The target was ribosome-binding factor A from Erwiniaceae, with the sequence: MAKEFDRLKRISQEIKREIAIILQSKIRDPRLDRMITVSSVNVSRDLAYAKVFVTFLQDKNKVEIAFNLQILSGAASHIRTLLSQAINIRMTPKLSFYHDDSLLTGMRIAKLVTNVTQGDKGNQLLEEQALVLGSLQS

The starting minibinder had the sequence: SDQDEEAFERLIEYIFSRMISILENIKNYNPDEVEGHIRELKSLRRQLLRRMGILGGDSYAANVALASLNLVIAVLKKIVRRRRARERRRRQ

Backbone model:
Amino acid sequence: MAKEFDRLKRISQEIKREIAIILQSKIRDPRLDRMITVSSVNVSRDLAYAKVFVTFLQDKNKVEIAFNLQILSGAASHIRTLLSQAINIRMTPKLSFYHDDSLLTGMRIAKLVTNVTQGDKGNQLLEEQALVLGSLQS
Amino acid sequence: SDQDEEAFERLIEYIFSRMISILENIKNYNPDEVEGHIRELKSLRRQLLRRMGILGGDSYAANVALASLNLVIAVLKKIVRRRRARERRRRQ
């Protein structure tokens, strides 16, 4: 059990790295926003499926987010093929793409904290929290 | 399993929603209610940390939720102390 969870974690991390490379350098669709980050990858135990969570670095409304996710979903089979060539595993999972809005949510919470904290202390906490949240992306 | 992953995702979303709700309604709570919310958020933080240990620490959403929990709990504790100190002065 513990060794299998460690293996799945290593596979998930490896898939995350390779998908990030593929999205940056191997997908040539000009409609896809290039300022995109892979936030996490969740792989099923049987390696049949993987959920890929992405964050867009530029502010986007729901329509723009849906459009970019549709492009990714349409390219999912192609991305899977590229992934299979980059990763030495017996079975490459089928990919599904989801938006990760946790940075935006975390910043919203930090802003709400300023509303209940007096004066310059609130602004300092917001700035400190923004740095903390930004550092979590690496 | 897939159900464990979905439960983890739902826990993260629930934690965010609770922090937002508590902060948006903070003026409506007495100090005892805020202390109750602090205990609730600490319990949720323990649950989050346990799941992160099992599933690994590479989930960005989980790490954002944890950082946010730490901030909110600290701020709520200061709010309770300020409100209780104010109540003591007014009872003079």
């Amino acid at each position: 059990m513990a060794k299998e969870f460690d293996r799945l974690k290593r596979i998930s991390q490896e898939i995350k790295r390779e998908i990030a490379i593929i999205l940056q350098s191997k997908i040539r669709d000009p409609r896809l926003d290039r300022m995109i980050t892979v936030s996490s990858v969740n792989v099923s135990r049987d390696l049949a499926y993987a959920k890929v969570f992405v964050t867009f670095l530029q502010d986007k409304n729901k329509v723009e987010i849906a459009f970019n996710l549709q492009i990714l979903s349409g390219a999912a089979s192609h991305i899977r093929t590229l992934l299979s060539q980059a990763i030495n595993i017996r079975m490459t999972p089928k990919l599904s793409f989801y938006h990760d809005d946790s940075l935006l949510t975390g910043m919203r919470i930090a802003k709400l904290v300023t509303n209940v904290t007096q004066g310059d202390k609130g602004n300092q906490l917001l700035e400190e929290q923004a740095l903390v949240l930004g550092s979590l992306q690496s | 399993s897939d159900q464990d992953e979905e439960a983890f995702e739902r826990l993260i979303e629930y934690i965010f929603s609770r922090m937002i709700s508590i902060l948006e309604n903070i003026k409506n709570y007495n100090p005892d209610e805020v202390e109750g919310h602090i205990r609730e958020l600490k319990s949720l933080r323990r649950q989050l940390l346990r799941r992160m240990g099992i599933l690994g620490g590479d989930s960005y959403a989980a790490n954002v939720a944890l950082a946010s929990l730490n901030l909110v709990i600290a701020v709520l504790k200061k709010i309770v102390r300020r409100r209780r100190a104010r109540e003591r002065r007014r009872r003079q």

Every structure and binding outcome described here was predicted, and none was measured.

The first candidate swapped D to W at position 2, in the binder's first helix, where the aspartate had only grazed target S44. The predicted result was a gain in binding over the starting design. The tryptophan lay against target N42, V43, S44, Y49 and K51, its broad ring probably covering surface that aspartate could not reach. This candidate became the incumbent.

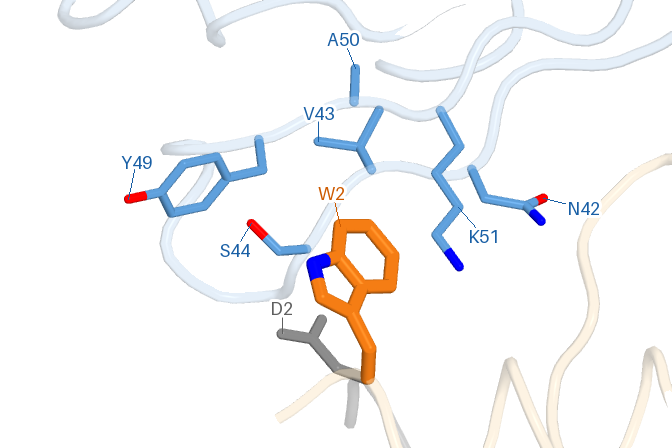
D to W at position 2, with the old side chain gray, the new one orange, and target residues including N42, S44, Y49 and K51 blue. Only one of the repeated predictions is pictured each time, with dashes for its possible hydrogen bonds; only those that persist from model to model count as bonds in the text.

The second candidate swapped I to Q at position 20, a first-helix site resting on target R108, I109 and L112. It was expected to bind about as avidly as the incumbent and was not kept. Glutamine retained only L112, and the salt bridge from binder E24 to target R108 disappeared, so the contacts did not explain the tie.

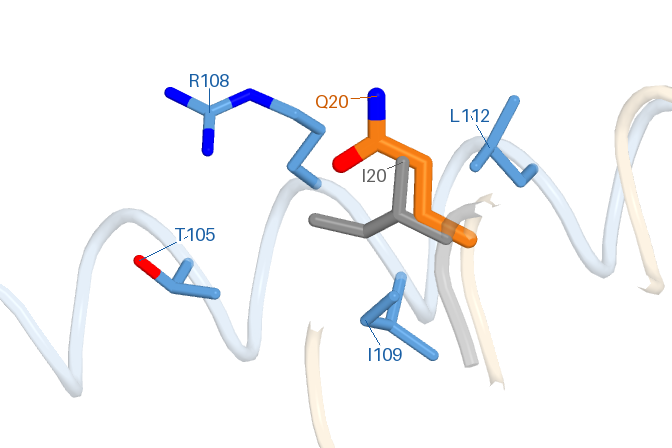
I to Q at position 20, beside target R108, I109 and L112.

Further along that helix, I to M at position 26 replaced a residue touching target V116. With this swap, the binder was predicted to bind about equally well, and the incumbent stayed. Methionine also met V116, suggesting that one hydrophobic side chain could stand in for the other.

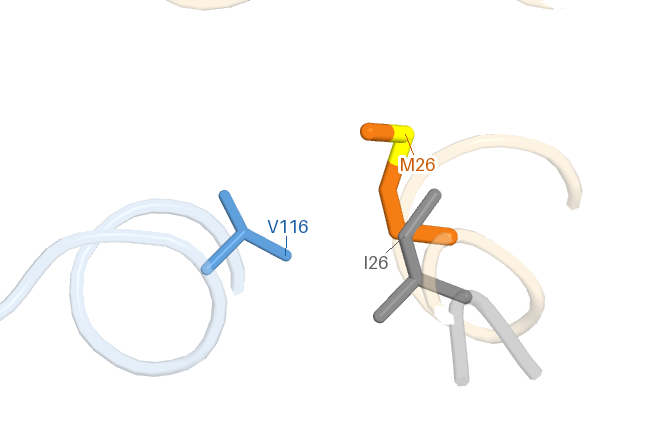
I to M at position 26, beside target V116.

In the third helix, A to H at position 61 enlarged a residue that had brushed target D100 and S102. According to the model, the swap probably lowered affinity. Histidine hydrogen-bonded to S102, but binder F16 lost its contact with that serine, so the ring may have crowded a closely fitted site.

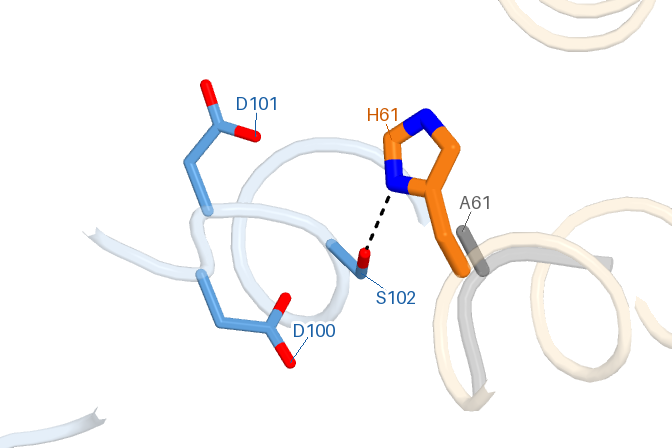
A to H at position 61, near target D100, D101 and S102.

The next candidate combined E to H at position 9, in the first helix, with S to T at position 59, in a loop. The glutamate had formed a salt bridge with target K51, while the serine had scarcely reached target S40. The computed result was a loss in binding relative to the incumbent. Neither new residue held a steady contact. Removal of the charge pair was a plausible cause, although neither swap was tested alone.

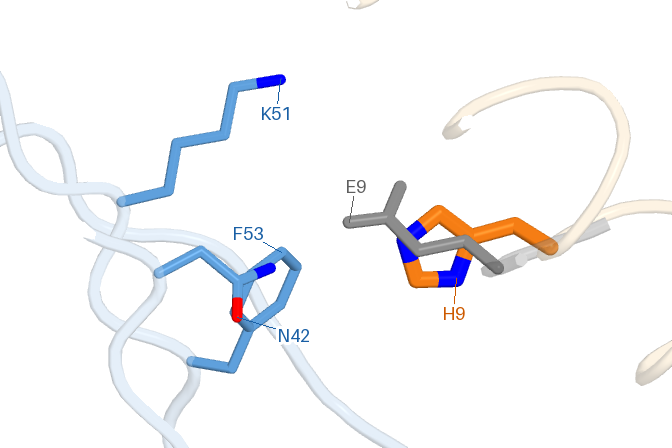
E to H at position 9, near target N42, K51 and F53.

L to S at position 23, in the first helix, was paired with V to N at position 64, in the third. The leucine had rested on target L112 and V113, and the valine on target S102 and L133. This binder was expected to bind far less avidly than the incumbent. Serine kept L112 and asparagine hydrogen-bonded to S102, but their respective contacts with V113 and L133 were gone. Polar groups were presumably poor partners for these nonpolar side chains.

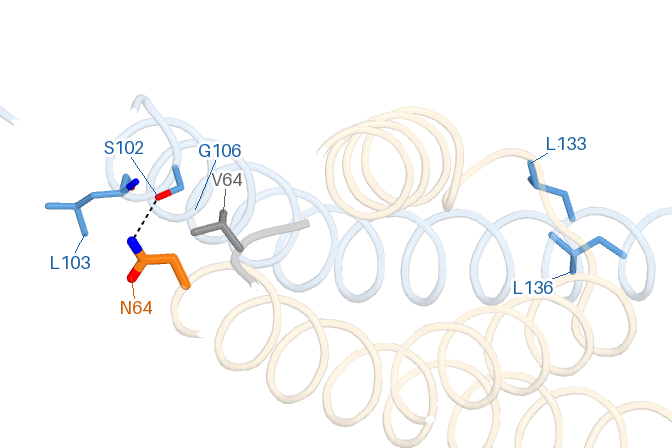
V to N at position 64, among target S102, L103 and L133.

Another candidate joined D to H at position 58, a loop site skimming target Q13, S39 and S40, with A to L at position 67, whose third-helix backbone hydrogen-bonded to target Q129. With both swaps, the binder was predicted to bind worse. Histidine found no lasting partner, and leucine met target V132. Both the hydrogen bond and the contact from binder L71 to Q129 were lost, perhaps because the larger residue shifted the helix.

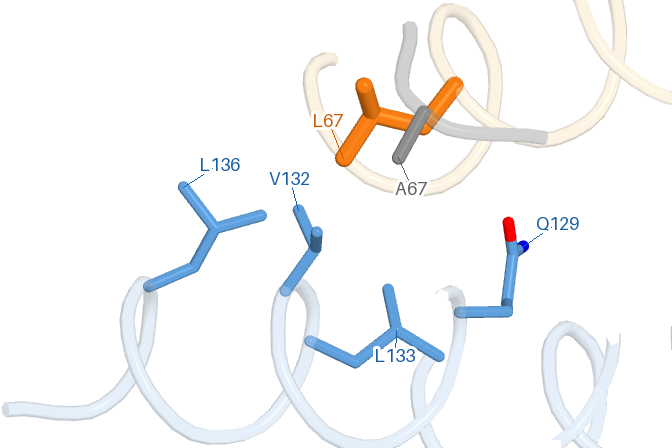
A to L at position 67, near target Q129 and V132.

Also in the third helix, S to N at position 68 accompanied L to I at position 71. The serine had touched target I109, and the leucine target V113 and Q129. The model indicated that the pair probably reduced affinity. Asparagine kept I109 and hydrogen-bonded to the backbone of target G106, while isoleucine moved to target L125. Binder A67 lost its bond to Q129, again suggesting a disturbed fit along this helix.

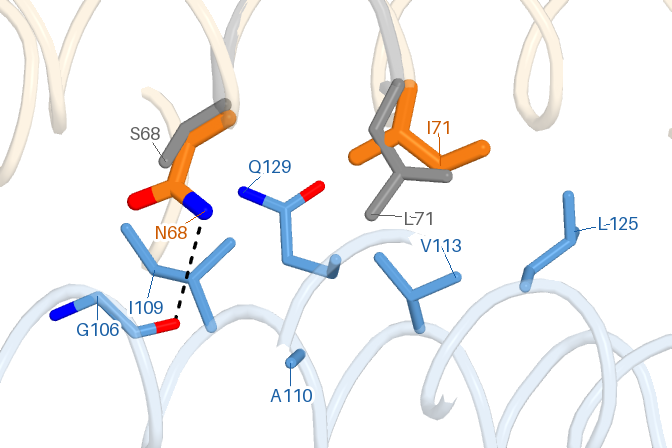
S to N at position 68 and L to I at position 71, with target G106, I109, V113, L125 and Q129.

L to V at position 23 and I to P at position 26 altered first-helix residues that had lain against target L112 and V113, and target V116, respectively. Predicted binding was roughly at parity with the incumbent, which was retained. Valine kept L112 and proline kept V116, so the contact between position 23 and V113 appeared dispensable.

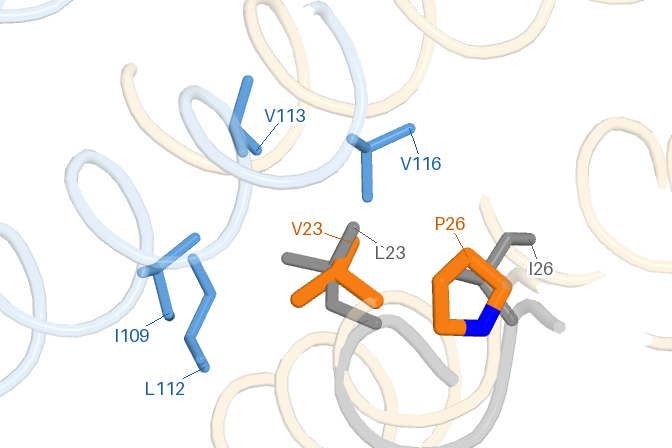
L to V at position 23 and I to P at position 26, with target L112, V113 and V116.

I to Q at position 26 replaced the isoleucine on target V116 with a polar residue. The binder was expected to bind about as avidly as the incumbent and did not displace it. Glutamine still reached V116, as methionine and proline had, implying that this site asked for little specific chemistry.

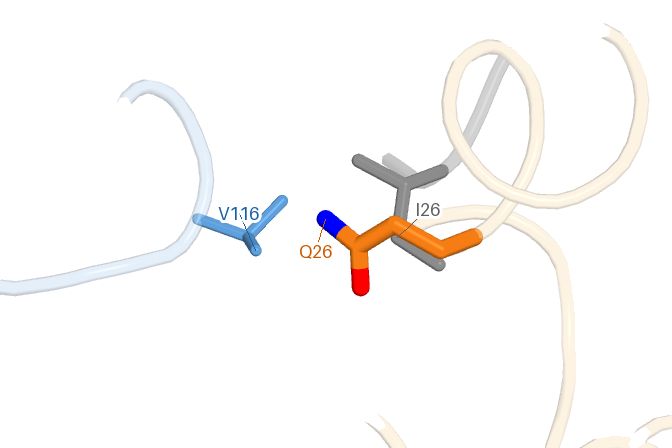
I to Q at position 26, beside target V116.

N to F at position 63 changed a third-helix residue in contact with target L136. With this swap, predicted binding was worse. Phenylalanine met the same leucine, but binder A67 lost its hydrogen bond to target Q129. The ring's bulk may have outweighed any benefit of a hydrophobic partner.

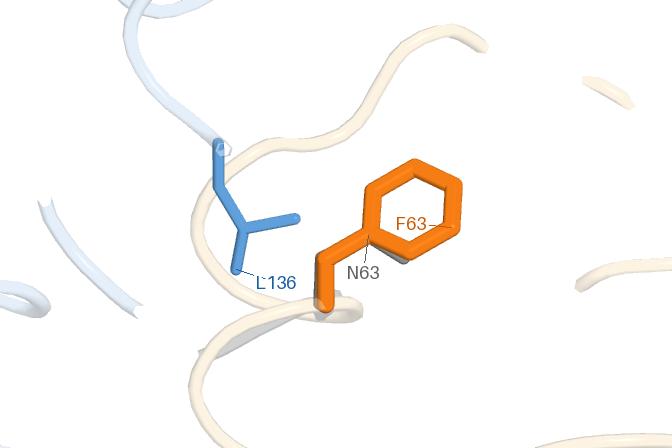
N to F at position 63, beside target L136.

G to F at position 56, a loop site without steady contacts, came with V to H at position 64, where valine had touched target S102 and L133. In the model, these swaps probably lowered affinity. Phenylalanine found no partner, and histidine lay against target S102 and L103. Binder Y60 lost target L133, L136 and Q137, a loss that new salt bridges from binder R82 and R83 to target D120 apparently could not offset.

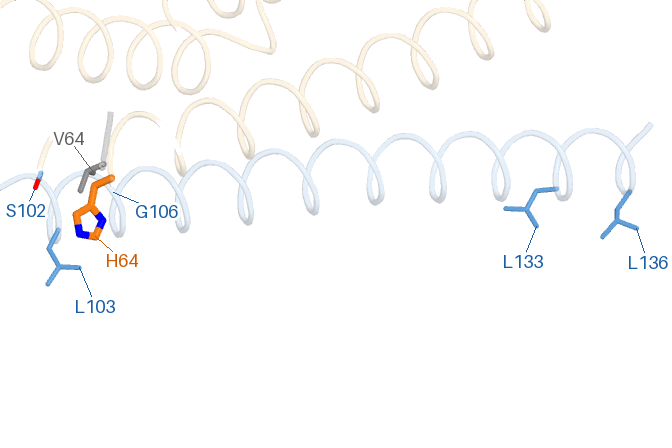
V to H at position 64, among target S102, L103, L133 and L136.

W to D at position 2 was combined with E to Q at position 9. The tryptophan had covered target N42, V43, S44, Y49 and K51, and the glutamate had paired with that lysine. The computed result was a loss in binding. Neither replacement engaged the target steadily, consistent with the earlier advantage of tryptophan and with a possible role for the negative charge.

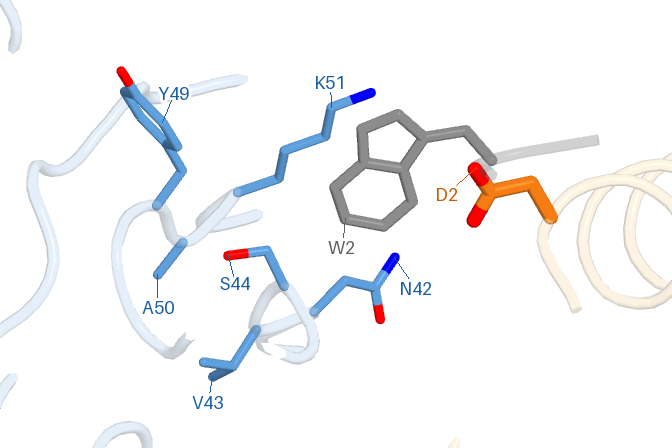
W to D at position 2, near target N42, S44, Y49 and K51.

E to L at position 9 and V to R at position 64 replaced the salt-bridge partner of target K51 and the valine on target S102 and L133. This binder was expected to bind less avidly than the incumbent. Leucine reached target F53, while arginine kept only S102. Binder Y60 again parted from target L133, L136 and Q137, suggesting that large polar residues at position 64 unsettled this region, though the missing salt bridge may also have mattered.

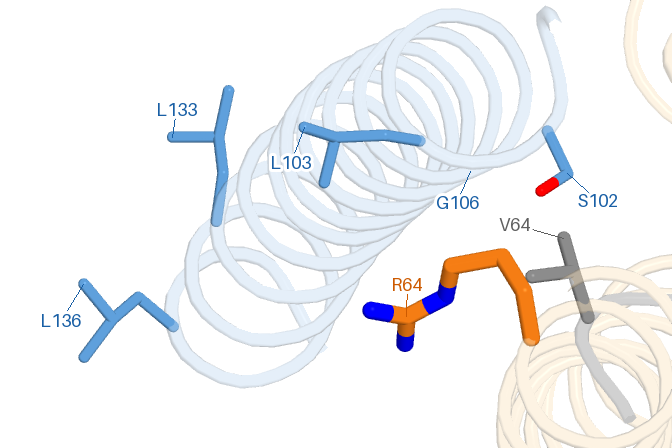
V to R at position 64, among target S102, L133 and L136.

E to Y at position 6, a first-helix site just reaching target K51, was paired with N to W at position 63, where asparagine had touched target L136. With these swaps, the binder was predicted to bind worse. Tyrosine made no steady contact, and tryptophan remained on L136. The contacts offered little explanation, but the outcome echoed that of phenylalanine at position 63.

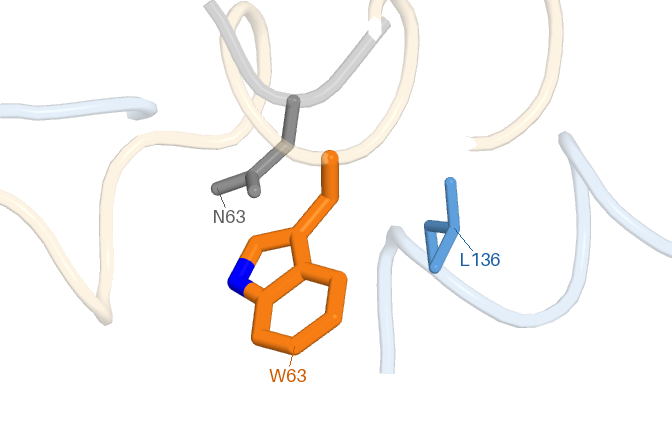
N to W at position 63, beside target L136.

F to L at position 16 and M to F at position 19 reshaped the middle of the first helix. Both original residues had rested on target I109, and the phenylalanine also on target S102 and T105. According to the model, affinity probably fell sharply. The binder could not be placed reliably on the target, so no new contacts could be assigned. One or both sites presumably required a closely matched shape.

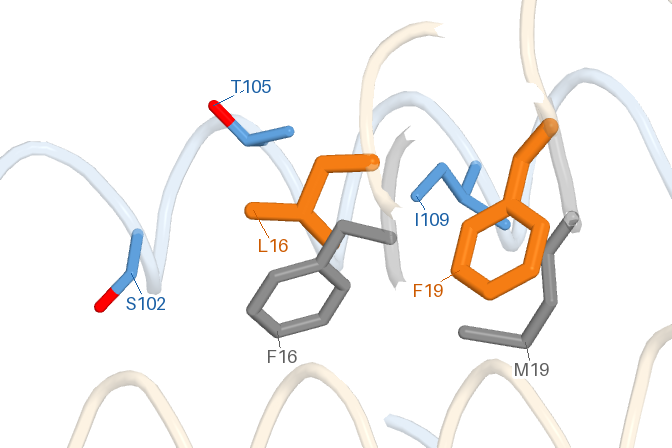
F to L at position 16 and M to F at position 19, with target S102, T105 and I109.

L to G at position 23 was combined with Y to Q at position 60, in the third helix. The leucine had touched target L112 and V113, while the tyrosine had lain against target S39, L103, L136 and Q137 and hydrogen-bonded to the L133 backbone. The predicted result was a gain in binding, and both swaps entered the incumbent. Glycine hardly reached the target, but glutamine hydrogen-bonded to target S39, T55, D100 and the S138 backbone. Its amide, both a donor and an acceptor, plausibly suited this polar patch, although its effect was not isolated.

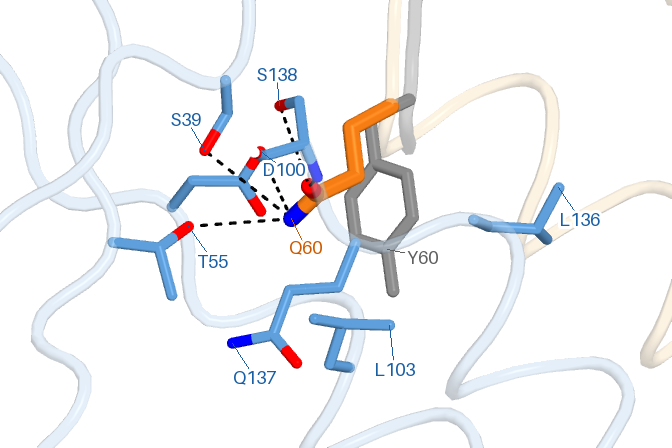
Y to Q at position 60, among target S39, T55, D100, L103 and S138.

On that background, E to L at position 5 and E to D at position 9 changed first-helix glutamates that had grazed target V43 and paired with target K51, respectively. This binder was expected to bind more avidly and became the incumbent. Leucine settled against target N42, S44, Y49 and K51, as binder W2 gave up target N42, V43 and S44. Aspartate preserved the salt bridge, and binder E6 formed another to K51. Nonpolar cover and charge pairing around this lysine may have acted together.

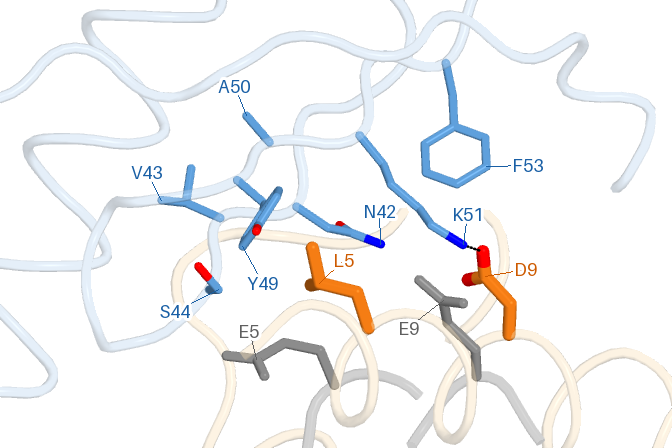
E to L at position 5 and E to D at position 9, with target N42, S44, Y49 and K51.

This candidate, carrying W2, L5, D9, G23 and Q60, was the best overall and was predicted to bind far better than the starting design. Its interface was modelled with confidence, and its sequence was: SWQDLEAFDRLIEYIFSRMISIGENIKNYNPDEVEGHIRELKSLRRQLLRRMGILGGDSQAANVALASLNLVIAVLKKIVRRRRARERRRRQ

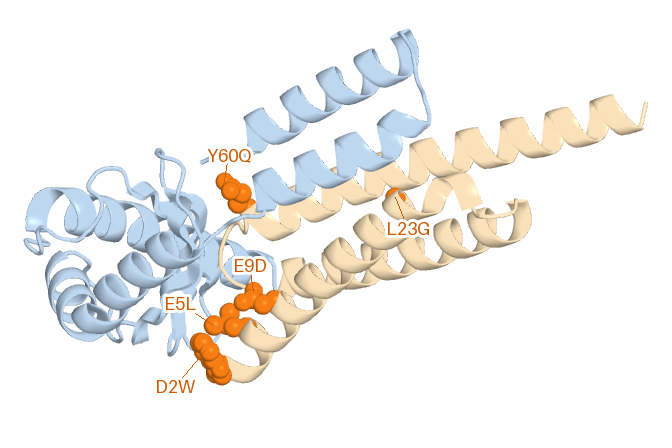
The final complex, with the target pale blue, the binder pale orange, and side chains that differ from the start as orange spheres.

Taken together, the predictions favored a binder that engaged both the strands and the helices of the target. Around target Y49 and K51, they favored large nonpolar side chains at binder positions 2 and 5, with acidic residues at 6 and 9, although only the tryptophan's benefit was isolated. Against target I109, they favored keeping the hydrophobic pair of binder F16 and M19. In the binder's third helix, the preferred arrangement was a hydrogen-bonding glutamine at 60, small residues at 61, 67 and 68, a compact nonpolar valine at 64, and leucine at 71 against target V113 and Q129.

Binder positions 20 and 26 appeared tolerant, and 23 did not need a large side chain. The predictions disfavored histidine at 61, aromatic rings at 63, and every combination that removed the charge at 9 or placed a polar residue at 64. A new hydrogen bond or salt bridge was often not enough when the packing elsewhere in the interface suffered.